Substitutions in a minibinder against an SH3b domain-containing protein

An aspartate set between glycines in a loop was the most distinctive residue of the site on the target, an SH3b domain-containing protein from Bacillota. The starting binder was a 77-residue miniprotein. Every structure and outcome here was computed, and none came from measurement.

Target sequence: MNIVAINMSGKQLPVYDMDLNRIGTIYPYELFGLNYRAGGDGYAFFIVFRNSSGILIRDGMLIEPPAGALENAYKSKYRYGTVTIGGRTYSTFKMKRTENLYSVSGRKIGQVAAGQYVATVDDPSSGDTNPHWLQVYYARGTDGRWDSLAADGASYGFVNIGLEDGSMYNTVSCDGLWV

Starting binder sequence: MKDPKFKDKIFIIVIDGDKPAAYVFKKENVKNKDNIEYLAKLLKKYGLPFGVKSAEEFVEKFEIVEIKNGVIIIERK

Co-folded model of the target and the binder:
């Protein structure tokens, strides 16, 4: 089960390694990769996330996280703001890191900066076929206007949000929901 | 270092190649930490991992490789 999850619990989530040492934190509204769980009297979940130093951690554990901690990021209305452009409604979220922007032909066409909001479609194929490439239609400029990312015959570009070697990692956050 | 809030818990982590799965139990619900047949039956109550269909198949394919500080590590043979 490989999905992009969002922490909508309102609480900081301690992350542990397999020796149960604290190795990081998932803050409210942060995204992370959710890999595996199994049952028992309680639950532990293996996750992929970036720690406070920016290092990708692939086998962190959330142990019995609170309600709302594991929402599917592309289906959570409170993780993302929304914007209507040209009669179409997009989900918006904030880039945690500056990432390269690519066209549908694979050409680098720019970057989306840390702190910049991007607009994507509701419920992209987030956990199904290609959860690590986000289709982005607009990025919000410093003046608050939404700039089209259309290139190479498509109305969108791509930003990598999780995959370096097939693992999900936390690249974006939903900070400041767009109303 | 084990966080004190987990002192009453036992973690059973099953690893198949690069894929881990974790089971969390109250300590009193795990009667035998070093018997793979017991652990297989225990895990079966909650669903065996990685497509394993029976406790017998689990015992055939997996083995306990480490038991420490409330964590039991089981790996594919």
């Amino acid at each position: 089960m490989n999905i992009v999850a969002i922490n909508m619990s309102g609480k900081q989530l301690p992350v542990y390694d397999m020796d149960l040492n604290r190795i990081g934190t998932i803050y409210p509204y942060e995204l992370f990769g959710l890999n595996y769980r199994a049952g028992g009297d309680g639950y532990a979940f293996f996750i992929v996330f970036r720690n406070s130093s920016g290092i990708l951690i692939r086998d962190g554990m959330l142990i019995e996280p609170p309600a709302g901690a594991l929402e599917n990021a592309y289906k959570s209305k409170y993780r993302y703001g929304t914007v209507t452009i040209g009669g179409r409604t997009y989900s918006t979220f904030k880039m945690k890191r500056t990432e390269n922007l690519y066209s549908v032909s694979g050409r680098k066409i720019g970057q989306v900066a840390a702190g910049q909001y991007v607009a994507t479609v509701d419920d992209p194929s987030s956990g199904d076929t290609n959860p690590h490439w986000l289709q982005v239609y607009y990025a919000r400029g410093t003046d608050g206007r939404w700039d089209s990312l259309a290139a190479d015959g498509a109305s969108y570009g791509f930003v990598n949000i999780g995959l370096e070697d097939g693992s999900m990692y936390n690249t974006v956050s939903c900070d400041g929901l767009w109303v | 270092m084990k966080d004190p809030k987990f002192k009453d818990k036992i973690f059973i982590i099953v690893i198949d190649g690069d894929k881990p799965a974790a089971y969390v139990f109250k300590k009193e619900n795990v009667k035998n930490k070093d018997n793979i047949e017991y652990l297989a039956k225990l895990l079966k109550k909650y669903g065996l991992p990685f497509g394993v269909k029976s406790a017998e198949e689990f015992v055939e394919k997996f083995e306990i490789v480490e038991i420490k500080n409330g964590v039991i590590i089981i790996e594919r043979k």

That aspartate, target Asp41, formed hydrogen bonds with binder Asn29 and Tyr46, while the binder's second strand ran along its loop, backbone to backbone. Nearby, the target's Tyr16, Met18, Leu20, Phe46, Met61 and Ile63 offered a largely nonpolar surface. Each trial was built on and compared with the best design so far, called the reference.

Trial 1. F6G removed the ring of binder Phe6, a loop residue resting against target Tyr16, Leu20 and Ile63. The variant was predicted to bind more weakly and was dropped. It could not be placed reliably on the target, so its contacts were unknown. Glycine probably left the nonpolar patch uncovered and made the loop more flexible.

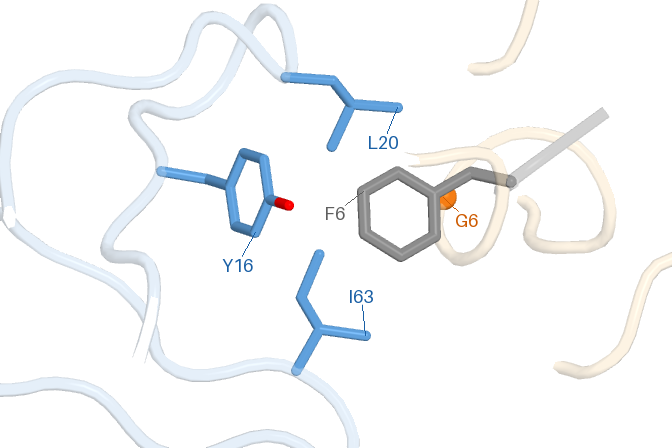
F6G beside target Tyr16, Leu20 and Ile63, with the old side chain in gray, the new one in orange and target residues in blue. Each close-up shows one of several predicted models, with close polar atoms joined by dashes; only those that persist from model to model count as bonds in the text.

Trial 2. I13V shortened Ile13, which reached from the binder's first strand to target Met18 and Met61. Predicted binding weakened, and the starting design remained the reference. No trustworthy bound arrangement emerged. Valine is only one carbon smaller, which suggested that the fit against the methionines depended on isoleucine's full length.

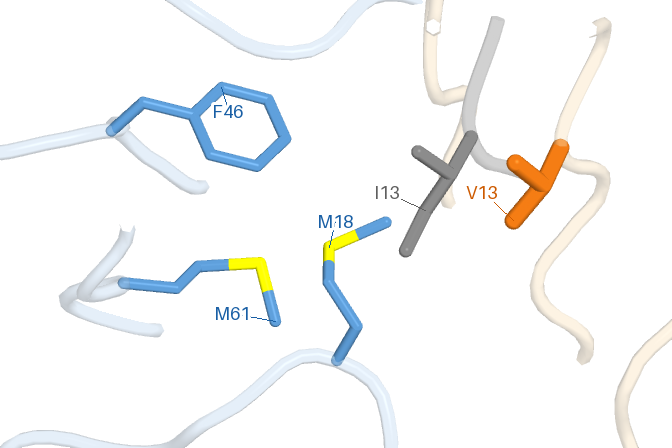
I13V with target Met18, Phe46 and Met61.

Trial 3. E66R reversed the charge of Glu66, on the binder's third strand, which had no consistent contact with the target. This design was predicted to bind more tightly and became the reference. Arg66 formed a salt bridge with target Asp19, while binder Lys68 lost its own bridge to that residue. The likely benefit lay in replacing a negative charge near the aspartate with a long, positive side chain.

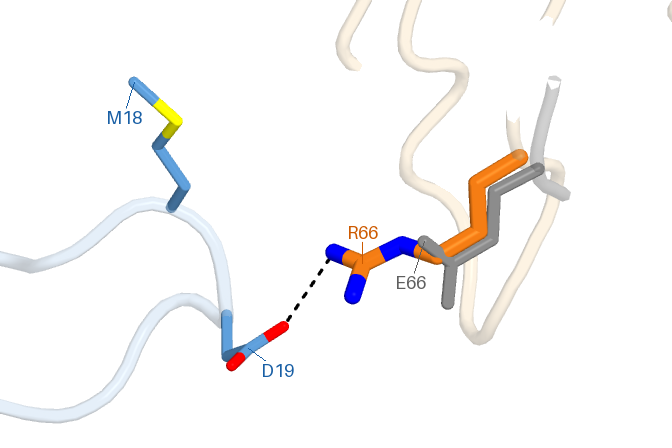
E66R with target Met18 and Asp19.

Trial 4. K2R/F11H changed binder Lys2, a loop residue against target Leu20, and binder Phe11, a first-strand residue against target Leu20 and Ile63. The pair was predicted to bind far more weakly and was discarded. The modelled complex was too uncertain to yield contacts. A polar histidine on those aliphatic side chains seemed the likelier cause, but neither substitution was tested alone.

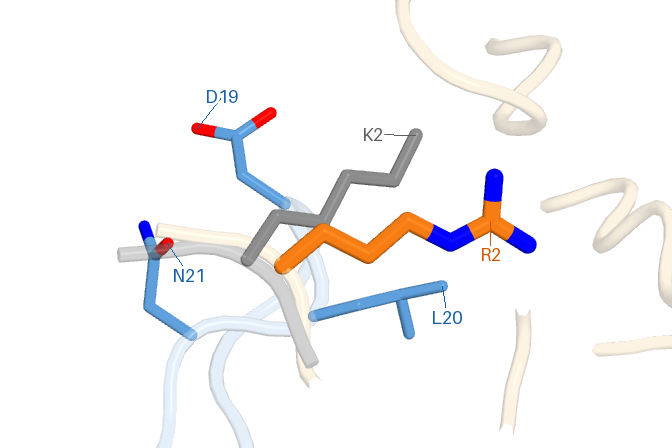
K2R with target Asp19, Leu20 and Asn21.

Trial 5. P20K/V24L altered the binder's second strand. Pro20 had touched target Met18 and Phe46, while Val24 lay against target Gly42, Tyr43 and Ala44 and made backbone hydrogen bonds with Gly39, Asp41 and Gly42. Tighter binding was predicted, and both substitutions were carried forward. Lys20 kept proline's partners and also reached target Asp59. Leu24 preserved the backbone bonds and traded target Ala44 for Glu64. A positive charge near an acid, a strand relieved of proline or leucine's longer reach could each have helped.

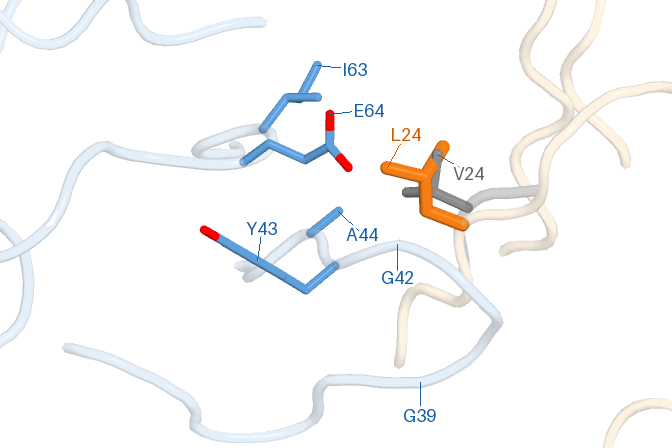
V24L with target Gly39, Gly42, Tyr43, Ala44, Ile63 and Glu64.

Trial 6. I15L/K26G replaced binder Ile15, which grazed target Met18 from the first strand, and binder Lys26, whose second-strand backbone hydrogen-bonded to target Asp41. The variant was predicted to bind more weakly, so the reference stood. Both contacts survived and offered no explanation. Glycine may have loosened the strand or removed a useful charge near the acidic loop, though the leucine could also have contributed.

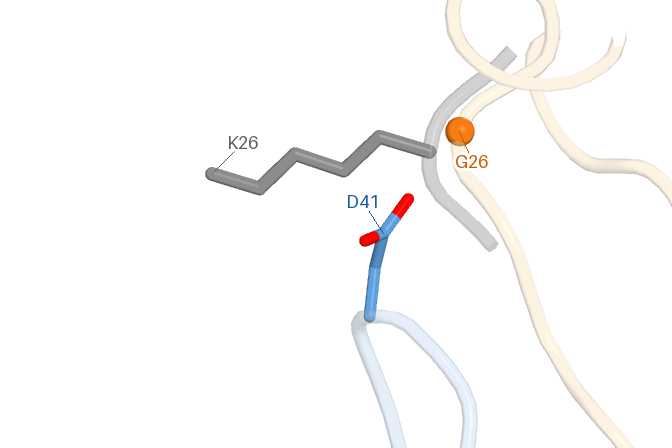
K26G with target Asp41.

Trial 7. I15E put an acid in place of the same binder isoleucine, at the edge of target Met18. The prediction was for weaker binding, and Ile15 stayed. Glu15 made fuller contact with the methionine, and binder Lys20 gained a salt bridge to target Asp59, so the contacts did not account for the loss. A carboxylate may have been costly beside a nonpolar residue in an already acidic site.

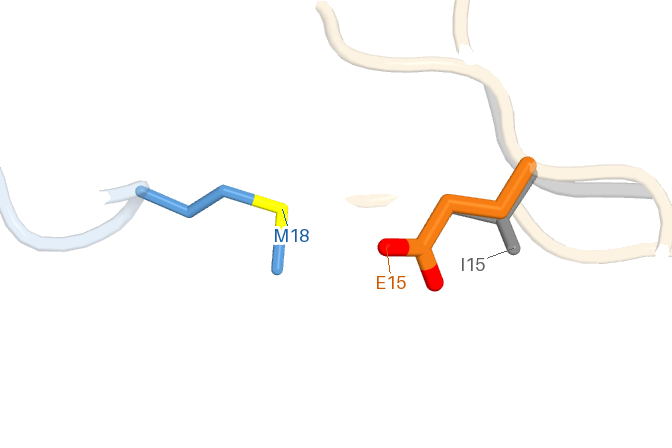
I15E with target Met18.

Trial 8. Y23L exchanged the ring of binder Tyr23, lying over target Gly39 from the second strand, for a branched side chain. This variant was predicted to bind more weakly and was set aside. Leu23 touched target Ala38 and Gly39. Elsewhere, binder Asp3 met target Tyr16 and binder Lys20 bridged to target Asp59, but binder Lys9 lost its salt bridge with target Glu64. A flat ring perhaps suited the exposed glycine backbone better.

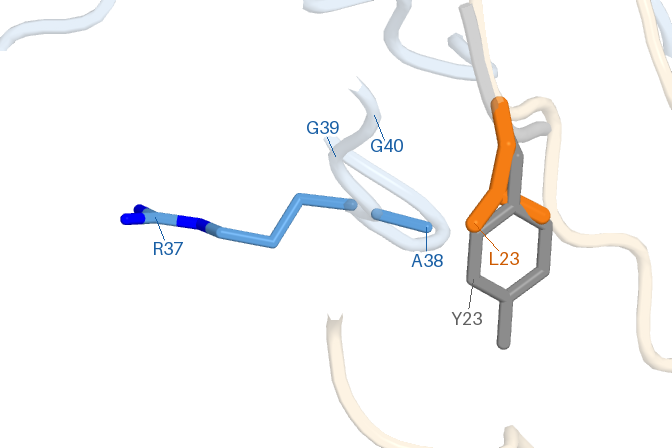
Y23L with target Arg37, Ala38, Gly39 and Gly40.

Trial 9. K20H replaced binder Lys20, which stretched along target Met18, Phe46 and Asp59. Predicted binding was essentially unchanged, and lysine was retained. Of those partners His20 kept only Phe46, and the bridge from binder Lys9 to target Glu64 disappeared. The position appeared tolerant, with lysine's additional contacts counting for little.

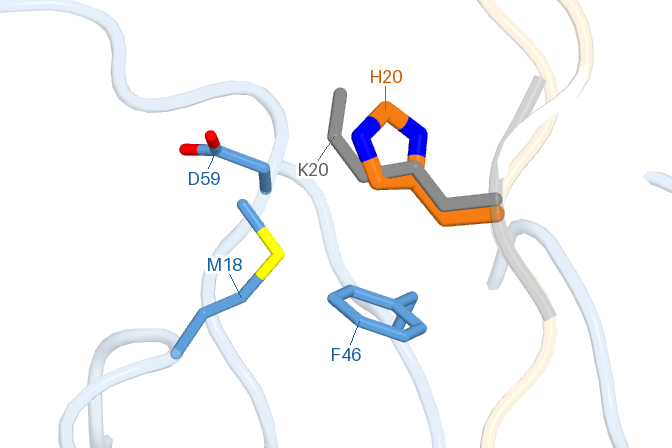
K20H with target Met18, Phe46 and Asp59.

Trial 10. V71W enlarged Val71, which met target Leu20 from the binder's fourth strand. With tryptophan the design was predicted to bind more weakly, and valine stayed. Trp71 still touched that leucine, but binder Ile13 lost target Phe46 and Met61, and binder Lys20 also lost Phe46. Meanwhile, binder Ala22 gained a backbone hydrogen bond with target Gly39, and binder Tyr46 met target Asp41. The bulky ring probably shifted the binder away from the nonpolar surface.

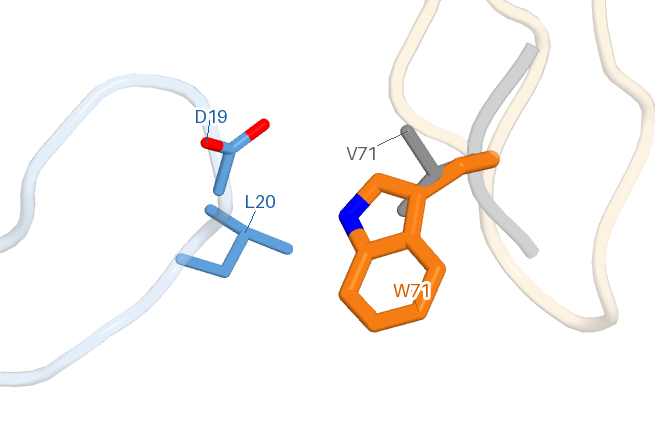
V71W with target Asp19 and Leu20, the old binder superimposed on the new pose.

Trial 11. F25Y added a hydroxyl to binder Phe25, a second-strand residue covering target Gly40 and Asp41. The variant was predicted to bind about as tightly as the reference and was not adopted. Tyr25 covered the same residues, and binder Phe50 picked up a contact with target Tyr36. The shared ring presumably did the work in both versions.

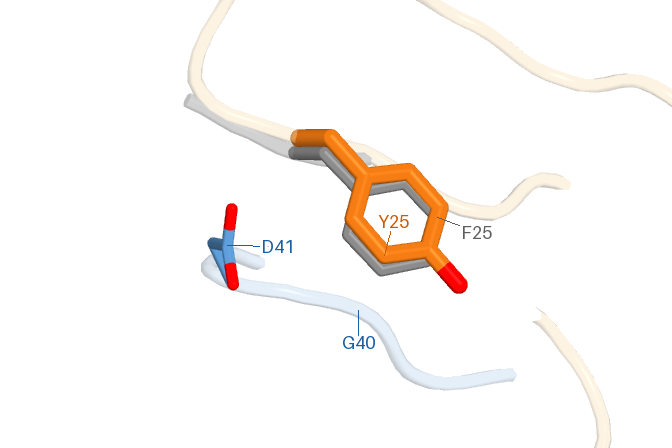
F25Y with target Gly40 and Asp41.

Trial 12. N29D turned the amide of binder Asn29, a loop residue hydrogen-bonded to target Asp41, into an acid. Weaker binding was predicted, and asparagine was kept. Asp29 placed a negative charge beside the target's aspartate. Binder Leu24 lost its backbone bond to target Gly39 and its contact with Tyr43, and binder Lys9 parted from target Glu64, although binder Lys20 bridged to target Asp59. Repulsion in place of a hydrogen bond likely disturbed the pairing along the loop.

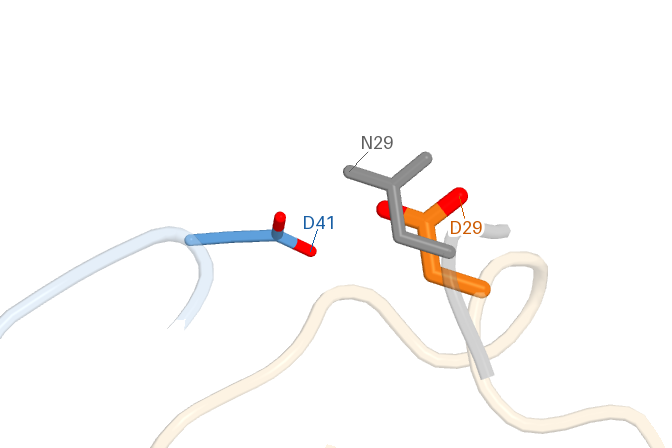
N29D with target Asp41.

Trial 13. A21S/Y46K changed binder Ala21, which brushed target Phe46 from the second strand, and binder Tyr46, which leaned on target Gly40 from the first helix. The result was predicted to bind far more weakly and was discarded. Ser21 hydrogen-bonded to the backbone of target Ala38, and Lys46 lay along target Gly39 and Gly40 with a salt bridge to Asp41. Binder Asp3 and Lys20 also gained contacts, but binder Leu24 and Lys9 suffered the same losses as in trial 12. The new polar bonds may have come at the expense of backbone pairing, though neither substitution could be singled out.

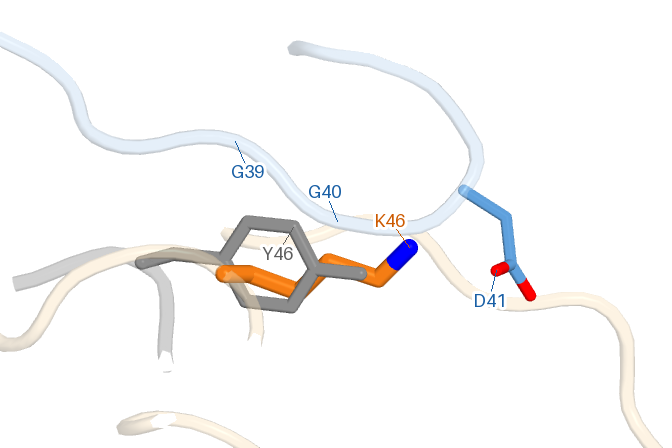
Y46K with target Gly39, Gly40 and Asp41.

Trial 14. Y46L changed only the binder's helical tyrosine beside target Gly40. The leucine variant was predicted to bind more weakly, leaving the reference in place. Leu46 still reached that glycine and binder Lys20 bridged to target Asp59, but binder Tyr23 lost target Gly39 and binder Lys9 lost target Glu64. Taken with trial 13, this suggested that tyrosine supported the fit around the loop better than a nonaromatic side chain.

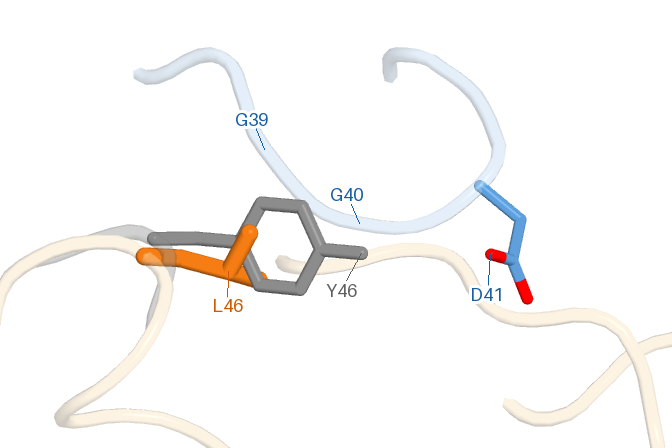
Y46L with target Gly39, Gly40 and Asp41.

Trial 15. A22L extended binder Ala22, whose methyl group pointed from the second strand at target Ala44 and Phe46. The design was predicted to bind more tightly and became the new reference. Leu22 kept both partners and added target Phe45 and Met61, while binder Ile13 gave up that methionine. Binder Ala21 met target Tyr36, binder Lys20 bridged to target Asp59, and binder Leu24 exchanged target Tyr43 for Ala44. Leucine probably filled a nonpolar hollow that alanine had left partly empty.

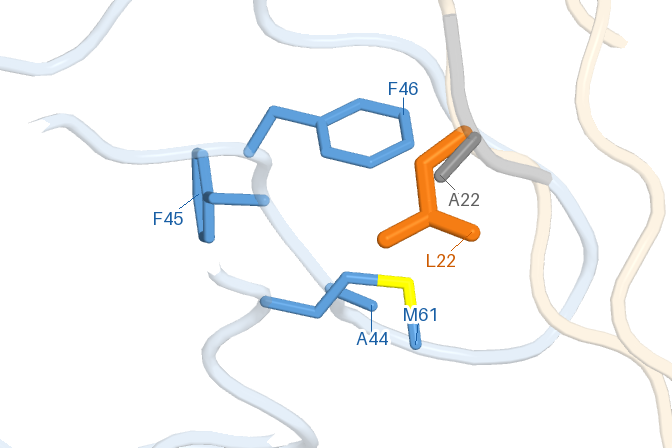
A22L with target Ala44, Phe45, Phe46 and Met61.

Trial 16. K2G/F11Y replaced binder Lys2, by then only skimming target Asn21, and binder Phe11, still against target Leu20 and Ile63. Binding was computed to be weaker, and neither substitution was kept. Gly2 made no lasting target contact, and Tyr11 retained phenylalanine's partners. As in trial 4, added polarity at binder position 11 was a plausible cause, but position 2 had changed both times.

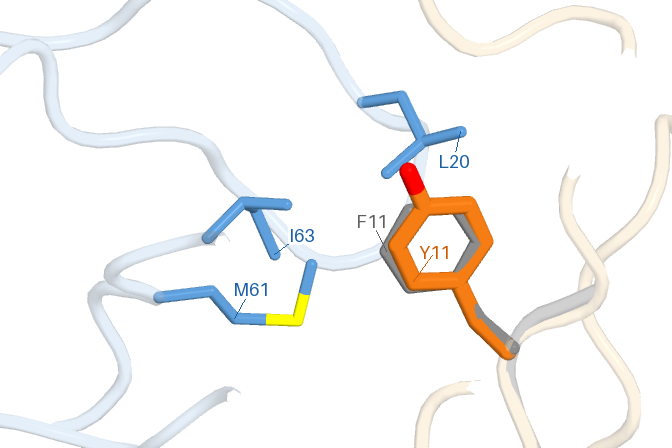
F11Y with target Leu20, Met61 and Ile63.

Trial 17. R66W put an aromatic ring in place of binder Arg66, the salt-bridge partner of target Asp19. The variant was predicted to bind more weakly, and arginine stayed. Trp66 made only glancing contact with the aspartate, while binder Leu24 regained target Tyr43. Since arginine had outperformed both glutamate and tryptophan, positive charge seemed to matter more here than size.

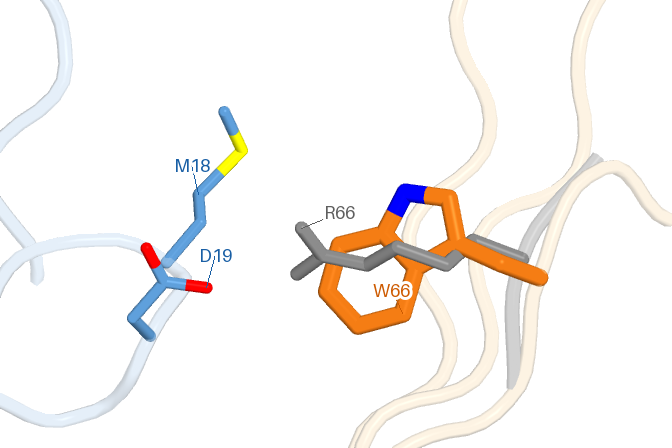
R66W with target Met18 and Asp19.

The best design overall came from trial 15 and carried P20K/A22L/V24L/E66R. It was predicted to bind far more tightly than the start, with moderate confidence in the modelled interface.

Final binder sequence: MKDPKFKDKIFIIVIDGDKKALYLFKKENVKNKDNIEYLAKLLKKYGLPFGVKSAEEFVEKFEIVRIKNGVIIIERK

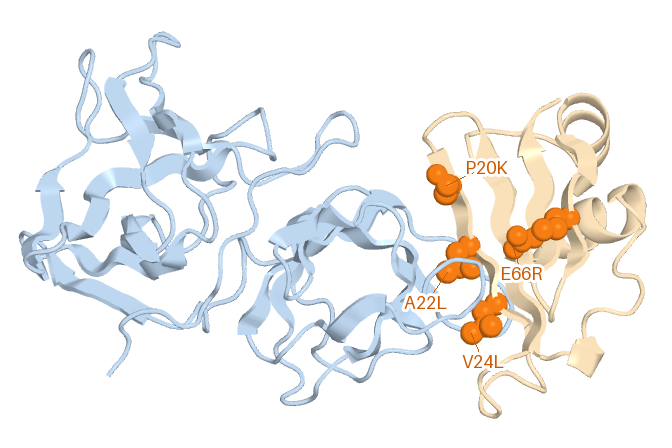
The whole final complex, with the target in pale blue, the binder in pale orange and side chains that differ from the start as orange spheres.

The predictions favored a binder strand paired with the target's glycine-rich loop, through the backbones of binder positions 24 and 26. Around that loop they favored aromatic rings at binder positions 23 and 46, accepted phenylalanine or tyrosine at 25, and preferred a neutral hydrogen-bond donor at 29, facing target Asp41.

On the nonpolar surface, they favored closely fitted hydrophobic side chains: binder Leu22 against target Phe46 and Met61, binder Ile13 against target Met18 and Phe46, and binder Phe6, Val71 and probably Phe11 around target Leu20. A positive side chain at binder position 66 suited target Asp19, while position 20 accepted lysine or histidine.

The changes to avoid, by these predictions, were acids at binder positions 15, 29 and 66, smaller side chains at 6 and 13, and great bulk at 71. An added salt bridge did not guarantee tighter predicted binding, and both variants whose models lost the backbone bond from binder Leu24 to target Gly39 fared worse despite gaining contacts elsewhere.